# Single changes to a minibinder against an archaeal SRPBCC protein

The target was the SRPBCC domain-containing protein from Euryarchaeota archaeon.

Target sequence: MAKPAPPHAVVLGDARITIDAIPAQVFEALTNQERLVEWWGDDVRVDAQIGGVYEATLPNRRLEATITTIEGPRKLSFAWPLAKDDRSVVTTVAYGLYPKGPQTAVHVTHHSPEAVAGDWGTMWQQTLELLKSYLETPQPASDG

Starting binder sequence: QSKSAGLTAAERRRRARLRRRRRRFLKRMSPKARRRILRRRRILRKPLRKIFGEDDEEEAAAAQ

In silico complex, binder last:
């Protein structure tokens, strides 16, 4: 007998990558708006606390989300409302950061209470690839 | 929490400072690395278009 779908029963995306950086460095790149603007999006706004905003302009779309979990250096989650037809579907994005010696295993999942069309898997995998490329590119001396 | 539809003067200045910081970061990269960074940030365009439909074309049409 089929049960009603529970909240967030649909996995829109589930991507993983290993980055040659320690968890604190990865976490900073995901939560510090001065770092996020270097690799992820434009006009970034982050209030790094539960209930704070997590916003960025990505190609063609502004992400406007609210932080639901933030536990440095391991966890960041945010609620991302997505438009579907004439209503809003609140989805959840969750990053988990796991130490692997000098590296970090990064896992992002994106859950929704219902299906939302699109190739979300590719979107999240490419997001992780941007993060990896940013953190693994030798950087000149930092500002200041 | 800010949920304003419009931008305040303070928010415009904050965004300008972040854009200037990114420009300085990009100027310090080699030309090859800068091109790679800028090109790679665009890799999200295709999956986002597939998810949300129209992107630059829809915004351009709406701006007419």
């Amino acid at each position: 007998m089929a049960k009603p779908a529970p909240p967030h029963a649909v996995v829109l995306g589930d991507a993983r990558i290993t980055i040659d950086a320690i968890p604190a460095q990865v976490f900073e790149a995901l939560t510090n708006q001065e770092r996020l603007v270097e690799w992820w999006g434009d006009d970034v706004r982050v209030d790094a606390q539960i209930g704070g905003v997590y916003e960025a302009t990505l190609p063609n779309r502004r992400l406007e989300a609210t932080i639901t979990t933030i536990e440095g250096p391991r966890k960041l989650s945010f609620a991302w409302p997505l438009a579907k037809d004439d209503r809003s579907v609140v989805t959840t994005v969750a990053y988990g950061l796991y130490p692997k010696g000098p590296q970090t295993a990064v896992h992002v999942t994106h859950h929704s209470p219902e299906a939302v069309a699109g190739d979300w898997g590719t979107m999240w995998q490419q997001t992780l690839e941007l993060l990896k490329s940013y953190l693994e590119t030798p950087q000149p001396a930092s500002d200041g | 929490q800010s949920k304003s539809a419009g931008l305040t003067a303070a928010e415009r200045r904050r965004r300008a400072r972040l854009r200037r910081r990114r420009r300085r970061f990009l100027k310090r990269m080699s030309p090859k690395a800068r091109r790679r960074i800028l090109r790679r940030r665009r890799i999200l365009r295709k999956p986002l278009r597939k998810i949300f439909g129209e992107d630059d074309e829809e915004e351009a049409a709406a701006a007419q």

All structures and shifts in binding described here were computed, and none was checked by measurement.

## Candidate 1: F25M

The complex with the binder bearing F25M was predicted to be looser than with the starting design, which remained the running best. In the binder's first helix, Phe25 had rested against target Glu38 and Tyr134. With methionine there, the binder could not be placed reliably. A flexible chain was probably a poor substitute for a flat ring against the tyrosine.

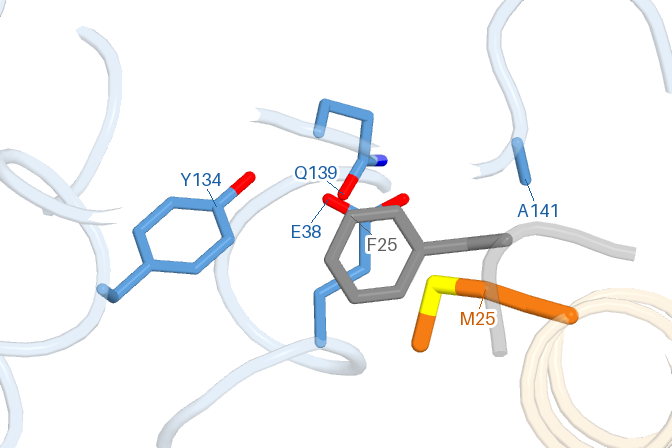
F25M, with the old side chain in gray, the new one in orange, and target Glu38, Tyr134, Gln139 and Ala141 in blue. Only one of the repeated predictions is pictured each time, with dashes for its possible hydrogen bonds; the text follows the consensus of the predictions, so the two can differ.

## Candidate 2: R36L

With R36L present, the binder's hold was expected to loosen, and the change was dropped. Arg36, in the binder's second helix, had made hydrogen bonds to target Ser133 and Thr137. A leucine side chain cannot make these bonds, which may be why no dependable bound arrangement emerged.

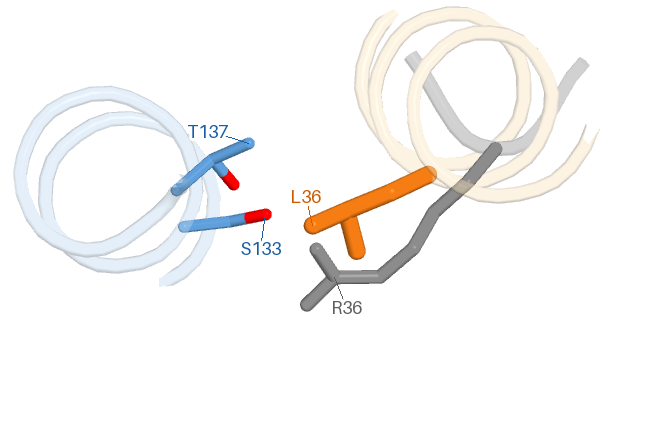
R36L laid onto the earlier pose, beside target Ser133 and Thr137.

## Candidate 3: E59Q

E59Q versus the running best: weaker predicted binding, so it was not kept. Glu59, in the binder's third helix, had no lasting contact with the target, yet removing its charge left the binder's placement uncertain. The contacts did not explain this.

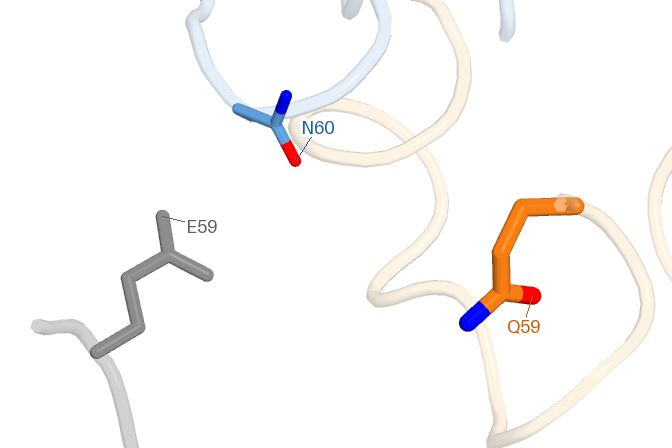
E59Q superimposed on the earlier pose, with target Asn60.

## Candidate 4: D55Q

The modelled complex bearing D55Q was likely looser than that of the running best, which stayed unchanged. Asp55, in the loop after the binder's second helix, had only grazed target Asn60. The variant had no well-defined binding position, a loss that so faint a contact did little to explain.

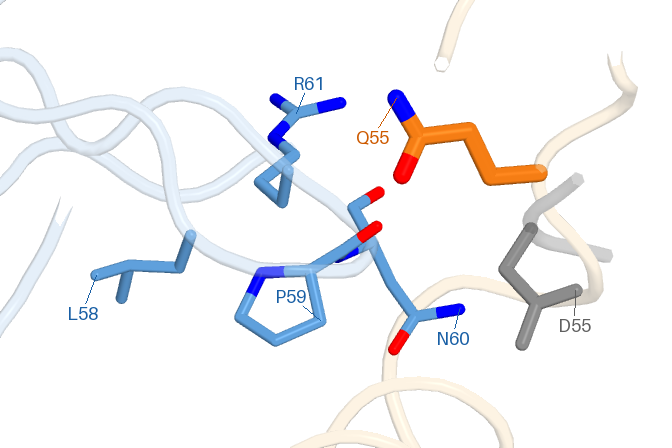
D55Q near target Leu58, Pro59, Asn60 and Arg61.

## Candidate 5: I51V

Once I51V was introduced, the hold was predicted to slacken, and the change was set aside. Ile51, late in the binder's second helix, had nestled against target Gly118 and Trp120. The variant could not be positioned with confidence. Valine is also branched and nonpolar but is one carbon smaller, so reach may have mattered here.

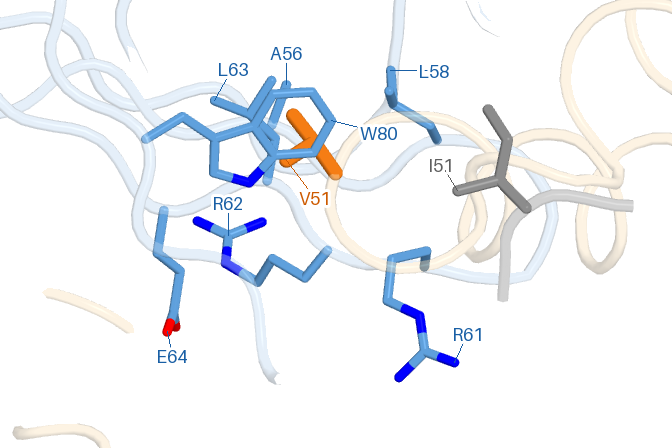
I51V laid onto the earlier pose, with target residues including Leu58, Arg61 and Trp80.

## Candidate 6: R36A

Against the running best, R36A was computed to bind more weakly and was discarded. Alanine could not reproduce the hydrogen bonds from binder Arg36 to target Ser133 and Thr137, and the complex was again poorly defined. Both a small and a bulky nonpolar replacement had now lost ground, suggesting that arginine's long, polar side chain was what counted.

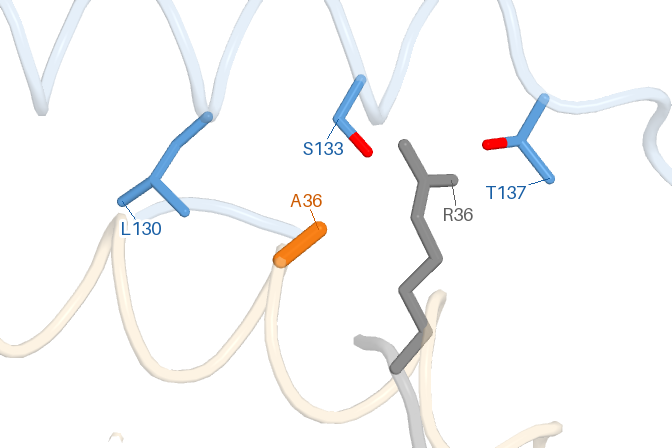
R36A superimposed on the earlier pose, with target Leu130, Ser133 and Thr137.

## Candidate 7: M29L

The complex bearing M29L was predicted to be tighter, and this design became the running best. In the loop joining the binder's first two helices, Met29 had leaned on target Pro140, whereas leucine only brushed target Thr137 and Pro138. Elsewhere, binder Ile37 gained contact with target Thr137, and binder Arg41 lost contact with target Gly41. Since leucine itself touched so little, the benefit may have come from how the loop seated the neighbouring helix.

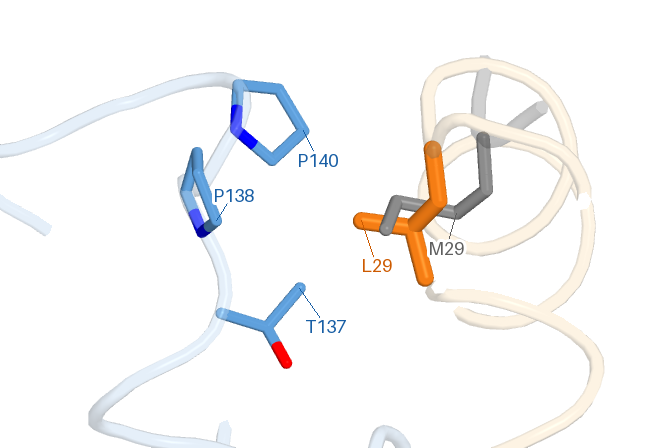
M29L beside target Thr137, Pro138 and Pro140.

## Candidate 8: F25W

With F25W added to the M29L design, the hold was expected to loosen, so phenylalanine stayed. The binder shifted on the target, and Trp25 lay against target Val37, Asp42 and Asp43 instead of Glu38 and Tyr134. Binder Arg22, Ile37 and Arg40 found new contacts, but binder Arg14 lost its hydrogen bonds to target Gln33 and the Val44 backbone, along with its contact with target Arg45. The larger ring seemed to be accommodated at the expense of other interactions.

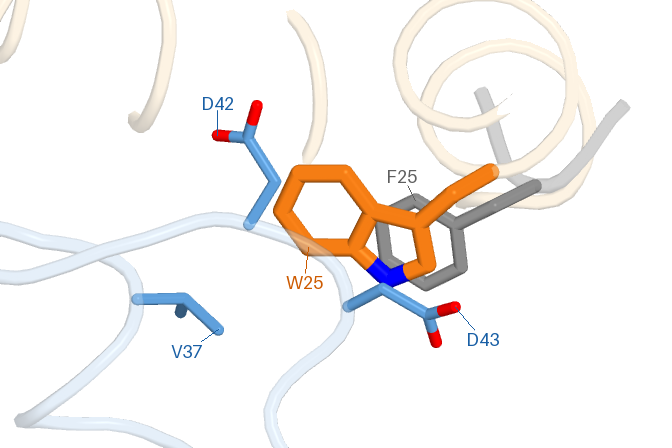
F25W with the old binder laid onto the new pose, near target Val37, Asp42 and Asp43.

## Candidate 9: E11Y

E11Y versus the running best: far weaker in the prediction, and not retained. Glu11, in the binder's first helix, had lightly touched target Arg45, and the tyrosine variant had no reliable placement. Losing a negative charge near that arginine may have contributed, though the slight contact did not account for so large a drop.

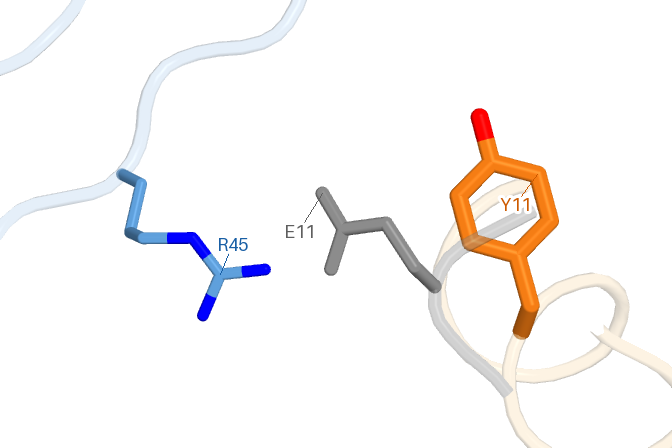
E11Y laid onto the earlier pose, next to target Arg45.

## Candidate 10: G53E

The binder bearing G53E was predicted to form a much looser complex, and the running best stood. Gly53, just past the binder's second helix, had made a hydrogen bond to target Asn60 through its backbone. No convincing bound structure was found with glutamate. Glycine allows backbone angles that strain other residues, and the loop may have needed that freedom.

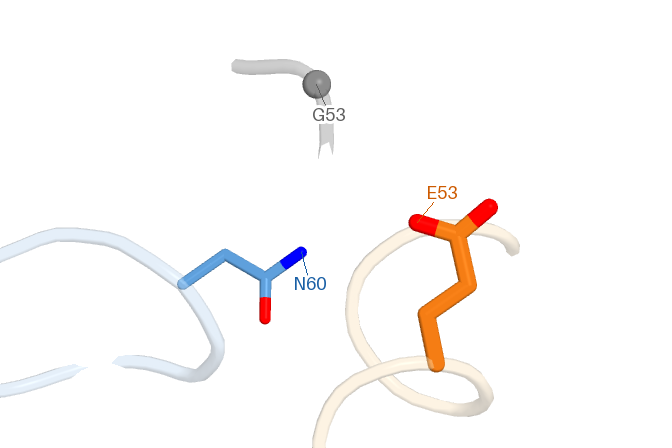
G53E superimposed on the earlier pose, next to target Asn60.

## Candidate 11: I43T

With I43T present, the hold was predicted to tighten, and the running best became M29L/I43T. Ile43, in the binder's second helix, had lain against target Gln126. Threonine kept that contact and added a hydrogen bond, so its hydroxyl plausibly suited the glutamine amide better than a hydrocarbon did.

Other contacts moved too. Binder Arg45 gained a backbone hydrogen bond to target Asn60, while binder Ile37 and Ile51 parted from target Thr137 and Asp119, respectively. A close approach of like charges disappeared between binder Arg14 and target Arg45, and another appeared between binder Arg21 and target Arg35.

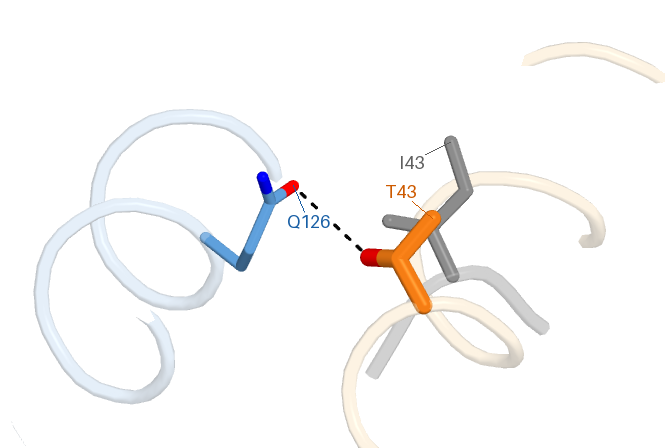
I43T beside target Gln126.

## Candidate 12: E54L

Against the running best, E54L was computed to bind far more weakly and was left out. Glu54, in the loop after the binder's second helix, had no consistent partner on the target, yet with leucine the whole binding arrangement became uncertain. The contacts offered no explanation.

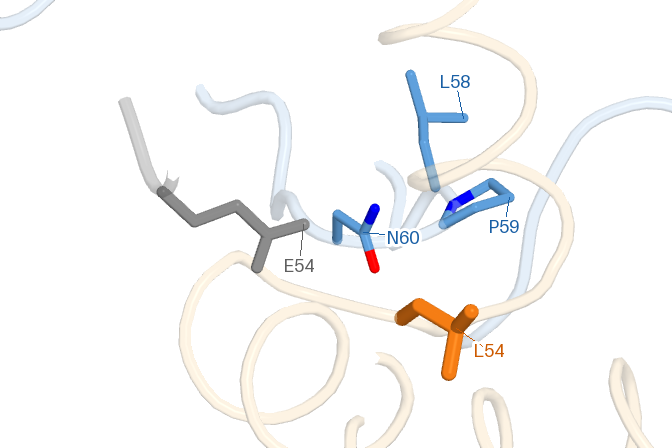
E54L laid onto the earlier pose, near target Leu58, Pro59 and Asn60.

## Candidate 13: L48K

The modelled complex bearing L48K was likely far looser than that of the running best, so leucine was retained. Leu48, in the binder's second helix, had sat in a nonpolar patch formed by target Leu58, Pro59 and Met123. The variant could not be placed dependably. Burying lysine's charge there would probably strip away its water without offering an opposite charge in return.

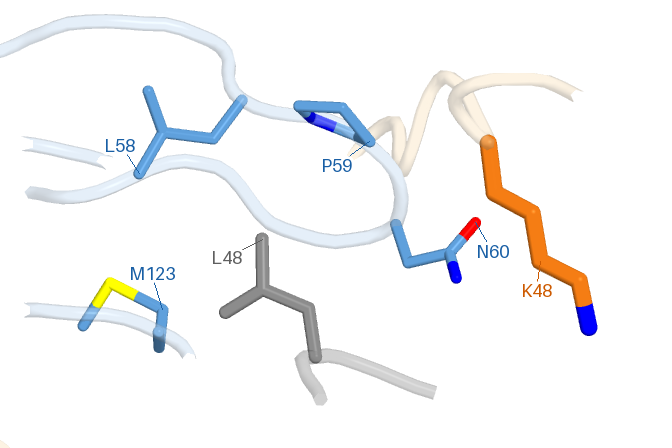
L48K superimposed on the earlier pose, with target Leu58, Pro59, Asn60 and Met123.

## Candidate 14: P47S

Once P47S was introduced, the hold was expected to tighten greatly, making M29L/I43T/P47S the running best. Pro47, within the binder's second helix, had touched target Asp119 and Met123. Serine kept the Met123 contact and formed a hydrogen bond to target Gln126, while binder Thr43 lost its own bond to that residue.

Further along, binder Arg49, Ile51 and Phe52 gained contacts with target Pro59, Met123 and Trp120, respectively, although binder Arg45 lost its backbone bond to target Asn60. Proline lacks the backbone NH that a regular helix uses, so replacing it may have let this stretch settle more closely onto the target.

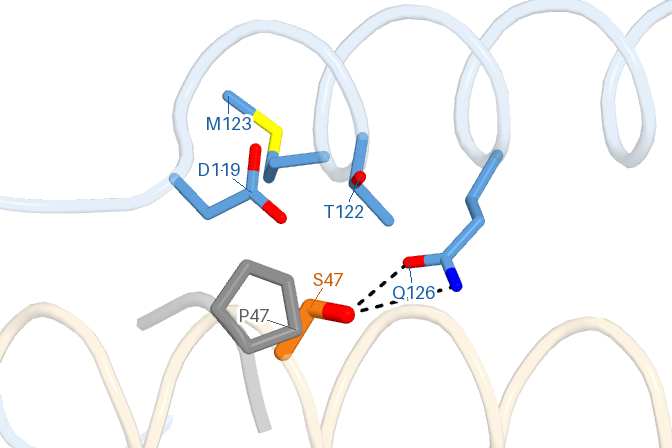
P47S among target Asp119, Thr122, Met123 and Gln126.

## Candidate 15: E54L

E54L versus the running best, which now included Ser47: equivalent predicted binding, so it was not adopted. Binder Glu54 had skimmed target Asn60, and leucine made fuller contact with it to no evident benefit. The same change had been very costly before P47S, suggesting that the serine design was more tolerant of changes at this loop position.

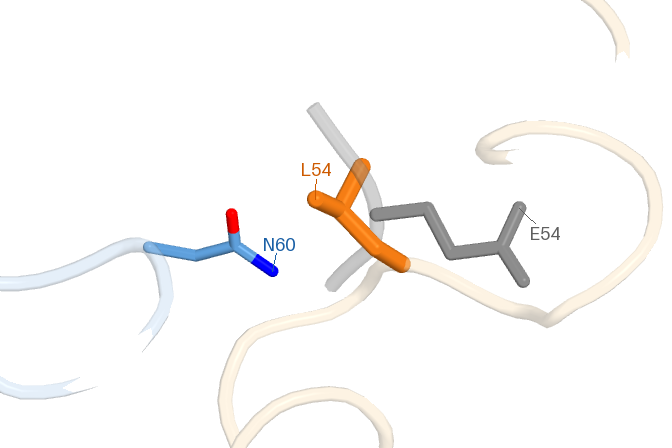
E54L beside target Asn60.

## Candidate 16: F25W

The complex bearing F25W, this time on M29L/I43T/P47S, was predicted to be looser, and the change was dropped. Binder Trp25 kept phenylalanine's contacts with target Glu38 and Tyr134, and also touched and hydrogen-bonded to target Gln139. However, binder Arg21 lost its hydrogen bond to the backbone of target Glu34, and binder Arg40 lost its salt bridge to target Glu129. As in candidate 8, the bigger ring appeared to cost more elsewhere than it gained locally.

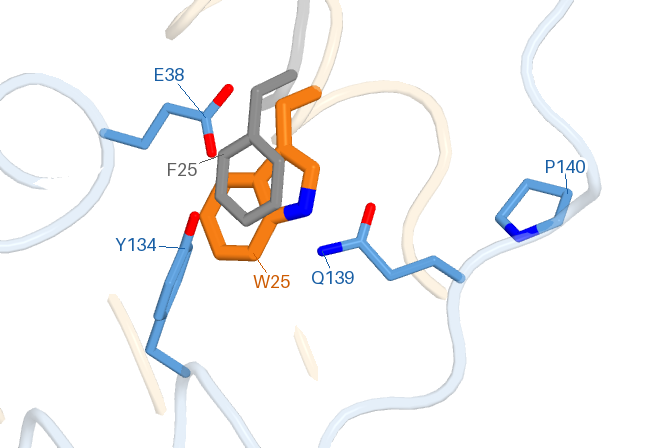
F25W with target Glu38, Tyr134, Gln139 and Pro140.

## Candidate 17: A33H

With A33H present, the hold was expected to stay about the same, and the running best was unchanged. Ala33, early in the binder's second helix, had scarcely reached target Thr137. Histidine lay against both Thr137 and Pro138 of the target, but extra contact on this loop apparently added little.

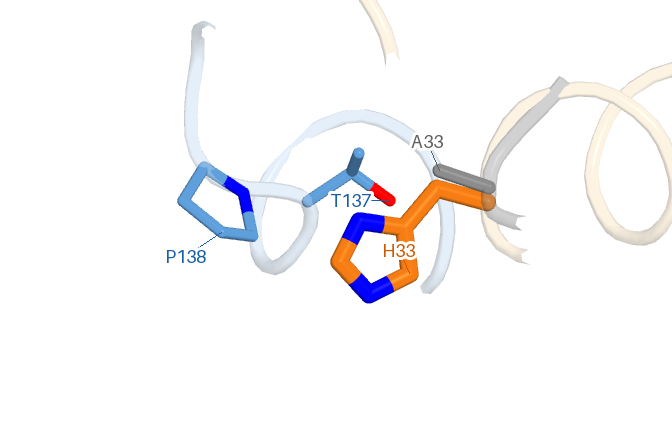
A33H beside target Thr137 and Pro138.

## Candidate 18: E54Q

Against the running best, E54Q was computed to bind about equally well and was not carried forward. The faint contact between binder Glu54 and target Asn60 vanished, and glutamine found no steady partner. Together with candidate 15, this suggested that the running best did not depend on a negative charge here.

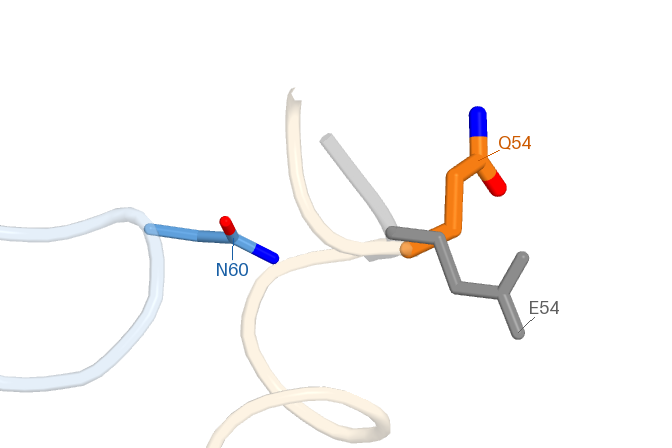
E54Q with target Asn60.

## The overall best design

The best design was candidate 14, carrying M29L/I43T/P47S. It was predicted to bind far better than the starting design, and its interface was modelled with confidence.

Final binder sequence: QSKSAGLTAAERRRRARLRRRRRRFLKRLSPKARRRILRRRRTLRKSLRKIFGEDDEEEAAAAQ

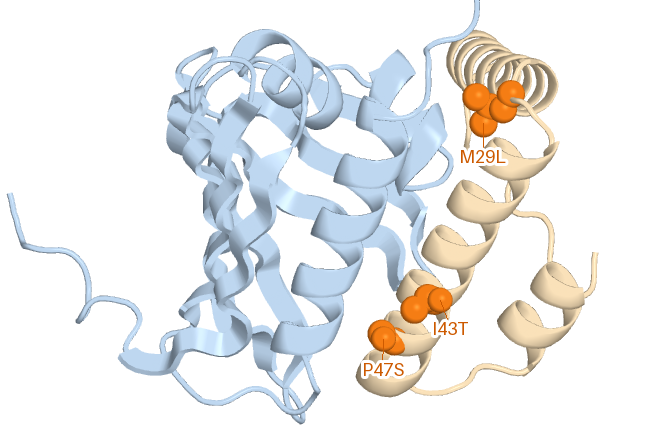
The whole final complex, with the target in pale blue, the binder in pale orange, and the side chains changed by M29L/I43T/P47S as orange spheres.

## What this target wants from a binder

The predictions favored a binder that met the target's acidic surface with arginines. In the final model, binder Arg15 and Arg19 paired with target Asp43, binder Arg21 with target Glu34 and Glu38, and binder Arg22, Arg41 and Arg45 with target Asp42. Binder Arg28 and Arg40 reached target Asp143 and Glu129, respectively, and binder Arg14 supplied hydrogen bonds. None of these was changed, so their importance was inferred from the structure alone.

The nonpolar part of the interface rested on binder Leu48, Ile51 and Phe52, which covered target Leu58, Pro59, Trp80, Leu82, Trp120 and Met123. The predictions favored leucine over a charged side chain at binder position 48, and the full length of isoleucine at 51. At binder position 25, facing target Glu38 and Tyr134, they preferred phenylalanine to either methionine or tryptophan.

Near target Gln126, the favored side chains were small and carried a hydroxyl: threonine at binder position 43 and, above all, serine in place of the helical proline at 47. Leucine was preferred to methionine at loop position 29.

The predictions argued against nonpolar replacements for binder Arg36, glutamate in place of Gly53, and tyrosine in place of Glu11. Binder positions with little target contact were not automatically safe to change, as Glu54, Asp55 and Glu59 showed in the earlier designs. Added contact at positions 33 and 54 brought no predicted gain.